# Reading a nanobody interface, variant by variant

A tryptophan, in a loop just ahead of the target's last helix, is the most distinctive residue of this site. The target is an immunoglobulin-like domain-containing protein from Priestia, possibly just one domain of it, and the binder is a nanobody. Every structure and outcome here comes from prediction, with nothing measured in a lab.

Target sequence: MNTDGGTITLSAVSKKYDKTQFGFFVIQNNSTHTLTIPYENTADHLKDGKWYEVMLNGLEFPDKNVTLKPGKSFKQDIATPNYKVGKYRFVQHFKDENGKEYVLAAPFEIVWPSLKNVLGQFD

Starting nanobody: QVQLVESGGGLVQAGGSLRLSCAASGNLSGFKIYGWYRQTPGSQRELVATIFFGYDGEAGNTNYVDSVKGRFTISGDNAKNTVYLQMSSLKPEDTAVYYCNLVQFNISTRKFLRYWGQGTQVTVSS

The two are predicted to dock like this:
Amino acid sequence: MNTDGGTITLSAVSKKYDKTQFGFFVIQNNSTHTLTIPYENTADHLKDGKWYEVMLNGLEFPDKNVTLKPGKSFKQDIATPNYKVGKYRFVQHFKDENGKEYVLAAPFEIVWPSLKNVLGQFD
Amino acid sequence: QVQLVESGGGLVQAGGSLRLSCAASGNLSGFKIYGWYRQTPGSQRELVATIFFGYDGEAGNTNYVDSVKGRFTISGDNAKNTVYLQMSSLKPEDTAVYYCNLVQFNISTRKFLRYWGQGTQVTVSS
Repeated sequence: MNTDGGTITLSAVSKKYDKTQFGFFVIQNNSTHTLTIPYENTADHLKDGKWYEVMLNGLEFPDKNVTLKPGKSFKQDIATPNYKVGKYRFVQHFKDENGKEYVLAAPFEIVWPSLKNVLGQFD
Repeated sequence: QVQLVESGGGLVQAGGSLRLSCAASGNLSGFKIYGWYRQTPGSQRELVATIFFGYDGEAGNTNYVDSVKGRFTISGDNAKNTVYLQMSSLKPEDTAVYYCNLVQFNISTRKFLRYWGQGTQVTVSS
């Protein structure tokens, strides 16, 4: 995302996560702005070409924000076992020091773990 | 805290069909993989078929050993905590004790737990 003072990006650390992993997502602040990023985040599920918000009851986030200064990055995570297999986007809302609101999204996929790898843990 | 009980074994003529069932009880929430294994005396247990179930009970990937592809079908009814092995075109080589297996992922510990049933005998006569 381009701003008047540089770019802010959101990316998944991996394109795919299996149901035994955490998904990790990085916000990079390559702008001159200081950002306020809540720990709260959401995801959307892709179904039939449309995005639907993932409803995960009982999911809790710390009630706090991160201050992300120019040149810094911040890593968010999700617990993939709470997600069905499919295509998603991680969604993060945040603000800058002027109160301007932003939303970024990063695509990712949830897949079944490798059967061989799972069963090999018992050898 | 999980128990698996197989049923449906017995004596059948070559070319016949048989349906095995595995009823699971206990704490069955979460991601899990059901499997059927078979064993003859003096040999290690052989994986026959698996089926994945996601956290909401969504059935996923199935896998089969090559020797049973096209003849055996694994399926499951997650609402009844039951998996099945439909065996068709049975051969004398399919004679074995068949065991139900469950592998369950615990998200808190990030570890897999494995459970076995007692086994059910399948005998295929010519």

Numbering runs sequentially along each chain, without an antibody scheme. Mutations are always in the nanobody, and each variant is compared with the working design, the best one so far.

## 1. Arg110Lys

Q: Arg110 in CDR3 hydrogen-bonds to the backbone of target Thr20 and rests on target Phe22. Does Arg110Lys send predicted binding up, send it down, or leave it flat?

A: Flat, so the working design stays. Lysine keeps the charge and the Phe22 contact but loses the hydrogen bond, suggesting that this bond contributes little.

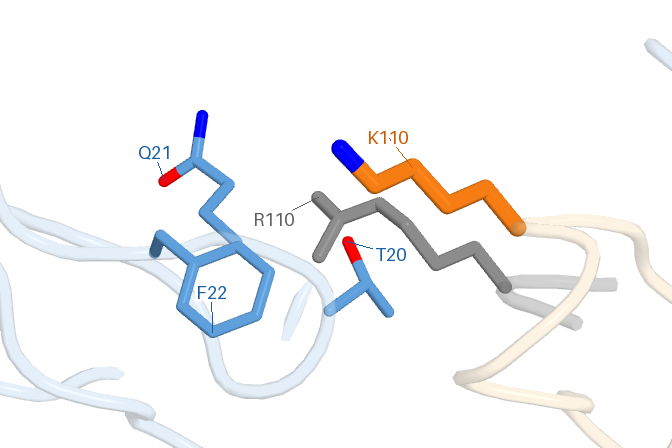
Arg110Lys beside target Thr20, Gln21 and Phe22, with the old side chain gray, the new one orange and target residues blue. Only one of the repeated predictions is pictured each time, with dashes for its possible hydrogen bonds; some don't hold up in repeat predictions, and the text doesn't count them.

## 2. Phe31Glu and Thr50Ile

Q: Phe31 in CDR1 lies against target Lys19, Trp112 and Pro113, and Thr50 in CDR2 meets target Leu115. Does Phe31Glu with Thr50Ile improve predicted binding?

A: No, it makes it worse, and both are discarded. The nanobody cannot be placed reliably. A charge against tryptophan and proline may be costly, though Thr50Ile could share the blame.

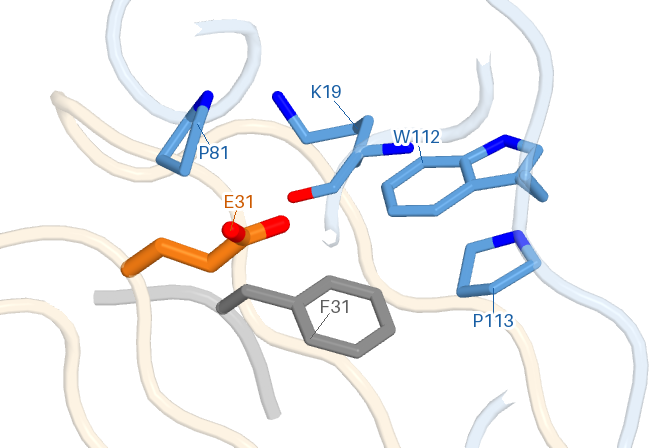
Phe31Glu with target Lys19, Pro81, Trp112 and Pro113.

## 3. Tyr55Val and Phe112Trp

Q: Tyr55 in CDR2 touches target Lys19 and Pro81. The nanobody's Phe112, in CDR3, sits against target Thr20, Val118, Gln121 and Phe122. What do Tyr55Val and Phe112Trp do to predicted affinity?

A: They raise it, and both enter the working design. Val55 moves to target Asn82 and Tyr83. The new tryptophan keeps the old contacts and hydrogen-bonds to Gln121. Its larger ring, with an NH donor, plausibly suits this partly polar helix face, but the two effects are not separated.

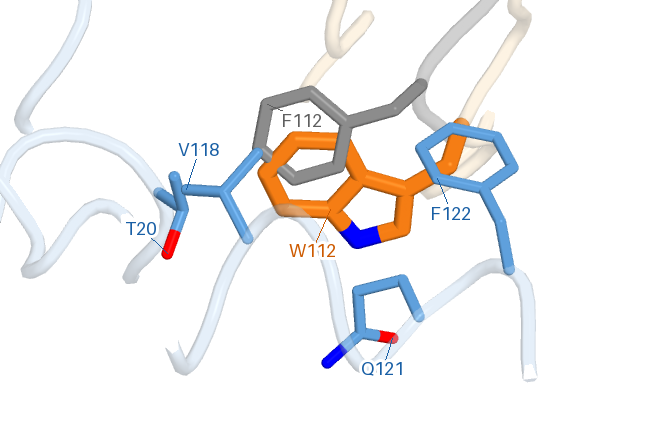
Phe112Trp with target Thr20, Val118, Gln121 and Phe122.

## 4. Ile107Thr and Arg110Ser

Q: Ile107 in CDR3 nestles among target Gln21, Phe22, Ala79 and Pro81, while Arg110 now only grazes Phe22. With Ile107Thr and Arg110Ser, is predicted binding increased, decreased, or unchanged?

A: Decreased, so neither is kept. Thr107 leaves that patch and just brushes target Asn82, while Ser110 remains marginal. Nanobody Thr50 and Phe52 also lose target Leu115. A smaller, polar residue at 107 probably covers the largely hydrophobic patch poorly.

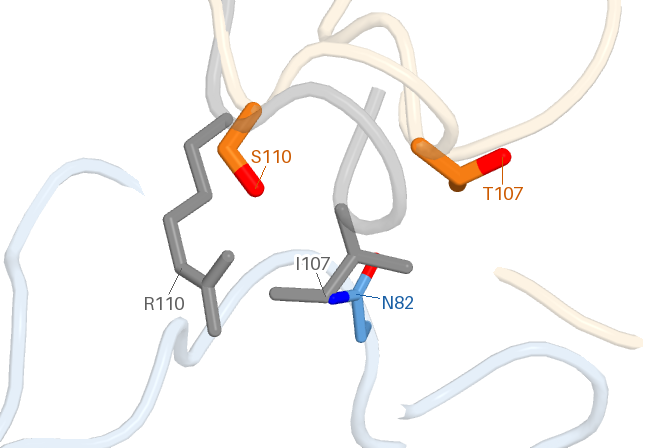
Ile107Thr and Arg110Ser near target Asn82, with the old binder laid onto the new pose.

## 5. Phe105His and Trp112Val

Q: In CDR3, Phe105 rests on target Thr20, and Trp112 spans target Thr20, Val118, Gln121 and Phe122. Would dropping the Phe105His, Trp112Val variant mean missing a better predicted binder?

A: No, drop it; predicted binding declines sharply. No dependable arrangement emerges. Both side chains shrink, and valine likely cannot replace the broad ring or its hydrogen bond to Gln121.

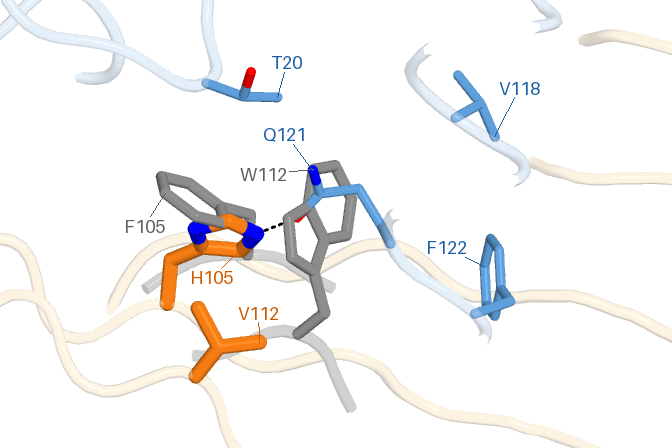
Trp112Val and Phe105His with target Thr20, Val118, Gln121 and Phe122.

## 6. Gly30Asn and Phe105Trp

Q: Gly30 in CDR1 has no lasting target contact, and Phe105 leans on target Thr20. Does Gly30Asn with Phe105Trp represent an improvement in predicted binding?

A: Yes, an improvement, and both are carried forward. Asn30 reaches target Pro81 and hydrogen-bonds to target Asn82. Trp105 stays on Thr20 and bonds to its backbone, which phenylalanine's ring cannot do. Either gain may outweigh the lost bond between nanobody Trp112 and target Gln121.

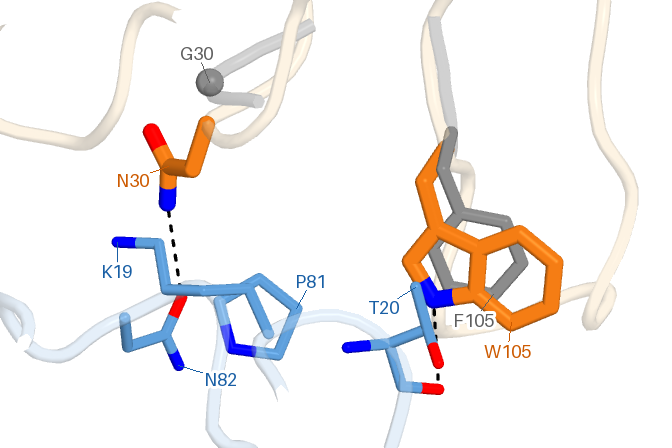
Phe105Trp and Gly30Asn with target Lys19, Thr20, Pro81 and Asn82.

## 7. Val103Ala

Q: Val103 in CDR3 contacts target Phe122. Up, down, or flat: how does Val103Ala affect predicted binding?

A: Up, and it joins the working design. Alanine still meets Phe122. Nanobody Trp112 regains its bond to target Gln121 while leaving Thr20, and nanobody Glu58 and Ile107 pick up target Val85 and Ala79, respectively. The smaller side chain may let the surfaces settle together.

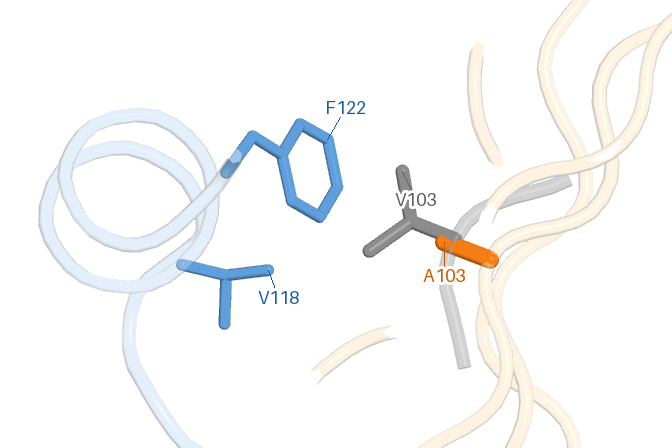
Val103Ala with target Val118 and Phe122.

## 8. Phe31Leu, Ile33Leu and Phe53Ile

Q: Phe31 touches target Lys19, Thr20, Trp112 and Pro113. Ile33 in CDR1 meets target Val118, and Phe53 in CDR2 skims target Trp112. Do Phe31Leu, Ile33Leu and Phe53Ile improve predicted binding?

A: Yes, and all are kept. Leu31 gives up only Pro113, Leu33 switches to target Leu115, and Ile53 stays peripheral. Nanobody Phe52 gains Val118. Reshaping these hydrophobic side chains may improve the fit, although no single mutation can be credited.

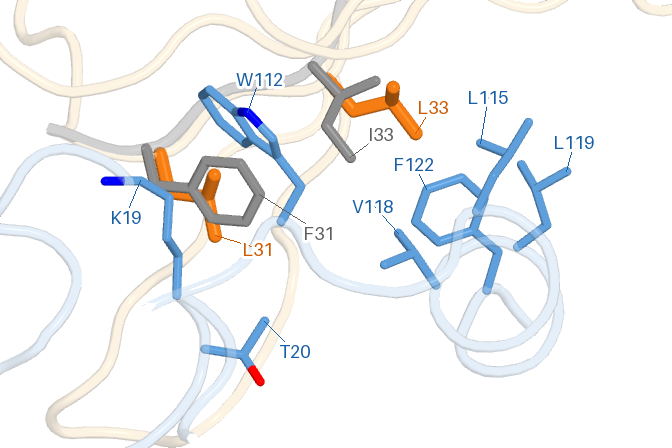
Phe31Leu and Ile33Leu with target Lys19, Thr20, Trp112, Leu115, Val118, Leu119 and Phe122.

## 9. Gly54Ser, Glu58Gln and Arg110Phe

Q: In CDR2, Gly54 grazes target Lys19 and Trp112. Glu58 forms a salt bridge with Lys19, contacts target Lys84 and Trp112, and bonds to the backbone of target Val85. Arg110 skims target Phe22. What do Gly54Ser, Glu58Gln and Arg110Phe do to predicted affinity?

A: They lower it greatly and are set aside. Gln58 keeps the backbone bond but, being neutral, loses the salt bridge. Ser54 presses against Lys19 and Trp112, Phe110 remains marginal, and nanobody Asn30 loses target Pro81 and Asn82. Lost charge pairing and crowding at 54 are both plausible causes.

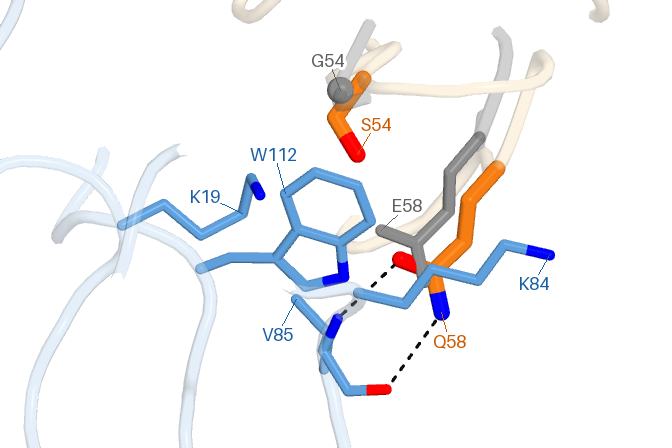
Glu58Gln and Gly54Ser with target Lys19, Lys84, Val85 and Trp112.

## 10. Thr50Tyr and Ile107Phe

Q: Thr50 touches target Leu115, and Ile107 covers target Gln21, Phe22, Ala79 and Pro81. Do Thr50Tyr and Ile107Phe leave predicted binding increased, decreased, or unchanged?

A: Decreased, and the working design stands. Tyr50 still meets Leu115, but Phe107 retains only Pro81, and nanobody Trp105 loses its bond to target Thr20. Alongside the threonine result, this suggests that position 107 needs the right shape as well as hydrophobicity.

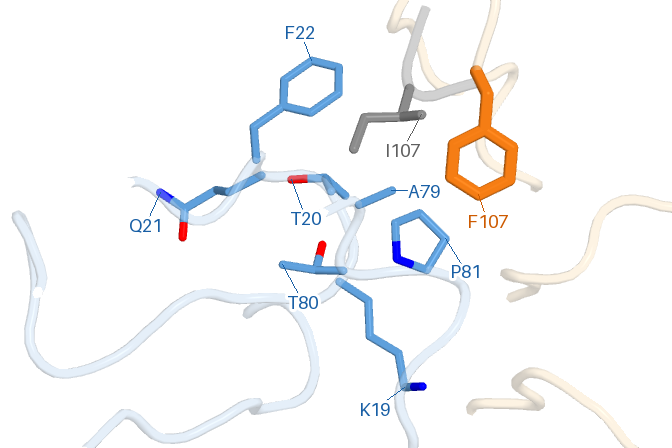
Ile107Phe with target Lys19, Thr20, Gln21, Phe22, Ala79, Thr80 and Pro81.

## 11. Phe52Ser and Trp105Phe

Q: Phe52 in CDR2 spans target Trp112, Pro113, Leu115 and Val118, and Trp105 lies on target Thr20, bonding to its backbone. Would skipping Phe52Ser with Trp105Phe mean missing a better predicted binder?

A: No, skip it; predicted binding declines. Ser52 reaches only target Trp112, and Phe105 touches Thr20 without the hydrogen bond. Both reduced hydrophobic cover and the missing bond probably count.

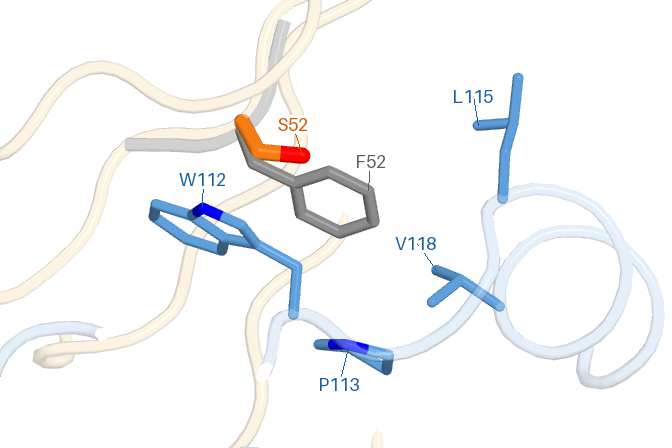
Phe52Ser with target Trp112, Pro113, Leu115 and Val118.

## 12. Phe52Ile, Gly54Asp and Trp112Ile

Q: Phe52 covers target Trp112, Pro113, Leu115 and Val118, and Gly54 skims target Lys19 and Trp112. Nanobody Trp112 lies against target Val118, Gln121 and Phe122, bonding to Gln121. Are Phe52Ile, Gly54Asp and Trp112Ile a predicted improvement?

A: No, a large regression, and none is kept. The model finds no trustworthy placement, so contacts cannot explain the result. Removing two broad rings while replacing a glycine may simply disrupt too much.

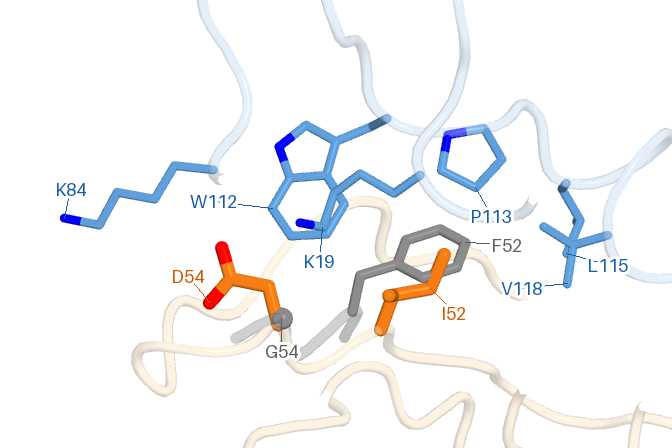
Phe52Ile and Gly54Asp with target Lys19, Lys84, Trp112, Pro113, Leu115 and Val118.

## 13. Leu33Val and Gly54Pro

Q: Leu33 rests on target Leu115, and Gly54 lightly touches target Lys19 and Trp112. Is predicted binding up, down, or flat with Leu33Val and Gly54Pro?

A: Far down, so both are discarded. The shorter Val33 scarcely reaches Leu115, Pro54 just brushes target Trp112, and nanobody Asn30 again loses its contacts. Serine, aspartate and proline at 54 all accompany large losses, hinting that the loop needs glycine's flexibility, though none is tested alone.

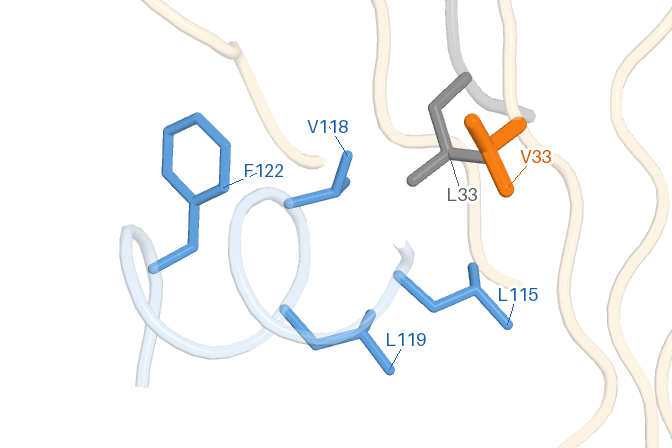
Leu33Val with target Leu115, Val118, Leu119 and Phe122.

## 14. Thr50Tyr and Trp105Gln

Q: Thr50 meets target Leu115, while Trp105 covers target Thr20 and bonds to its backbone. Does Thr50Tyr with Trp105Gln improve predicted binding?

A: No, it makes it much worse, and neither is kept. Gln105 hardly reaches Thr20. Tyr50 holds Leu115, but nanobody framework residues Asn63 and Leu47 lose target Leu115 and Leu119, respectively. Tyrosine may crowd this region, while glutamine lacks tryptophan's broad surface.

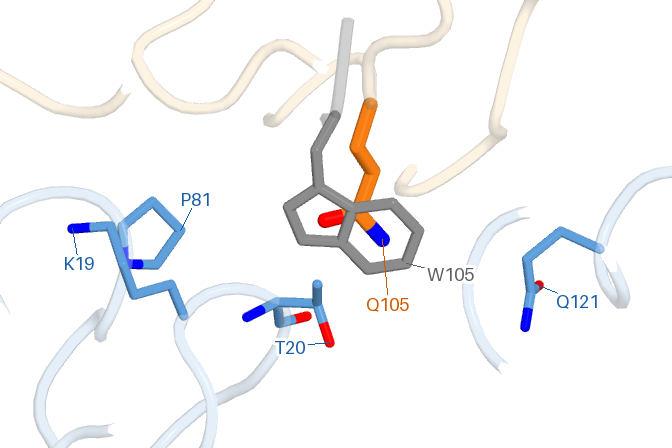
Trp105Gln with target Lys19, Thr20, Pro81 and Gln121.

## 15. Phe52Leu and Trp105Gln

Q: Phe52 lies across target Trp112, Pro113, Leu115 and Val118, and Trp105 touches and hydrogen-bonds to target Thr20. What do Phe52Leu and Trp105Gln do to predicted affinity?

A: They lower it sharply, leaving the working design in place. Leu52 keeps only target Trp112, and nanobody Ile107 loses target Phe22 and Ala79. Here Gln105 does contact Thr20 and bond to its backbone, so that bond evidently cannot make up for losing both aromatic rings.

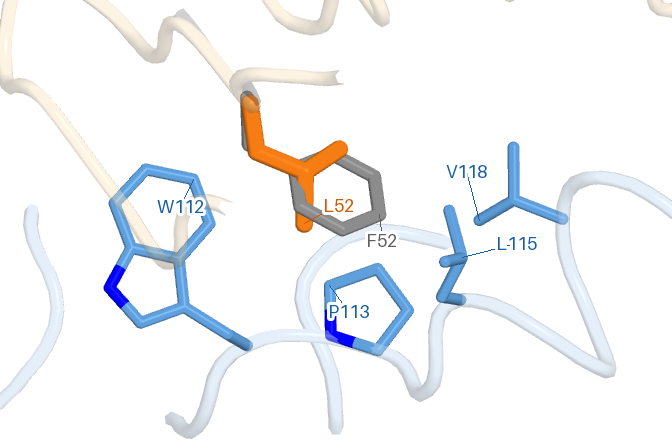
Phe52Leu with target Trp112, Pro113, Leu115 and Val118.

## What the target wants

The best design is variant 8, carrying Gly30Asn, Phe31Leu, Ile33Leu, Phe53Ile, Tyr55Val, Val103Ala, Phe105Trp and Phe112Trp. Its interface is modelled confidently, and its predicted binding is far better than the starting nanobody's.

Final nanobody: QVQLVESGGGLVQAGGSLRLSCAASGNLSNLKLYGWYRQTPGSQRELVATIFIGVDGEAGNTNYVDSVKGRFTISGDNAKNTVYLQMSSLKPEDTAVYYCNLAQWNISTRKWLRYWGQGTQVTVSS

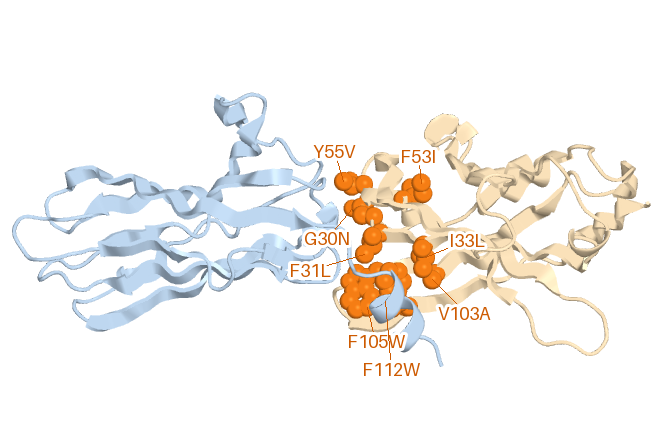
The final complex, with the target pale blue, the binder pale orange and side chains that differ from the start as orange spheres.

The predictions favor broad aromatic side chains at three nanobody positions: Phe52 across target Trp112, Pro113, Leu115 and Val118; Trp105 on target Thr20; and Trp112 against target Val118, Gln121 and Phe122. Around them, they favor leucines at 31 and 33, isoleucine at 107 by target Phe22 and Pro81, and a small alanine at 103 facing target Phe122. The favored polar partners are nanobody Glu58 for target Lys19 and nanobody Asn30 for target Asn82.

The predictions argue against shrinking those three aromatics, replacing nanobody Gly54, neutralizing Glu58, enlarging Thr50, charging position 31, or making 107 polar or aromatic. Most of this evidence comes from combined mutations, so the gain from Val103Ala is the only one traced to a single change.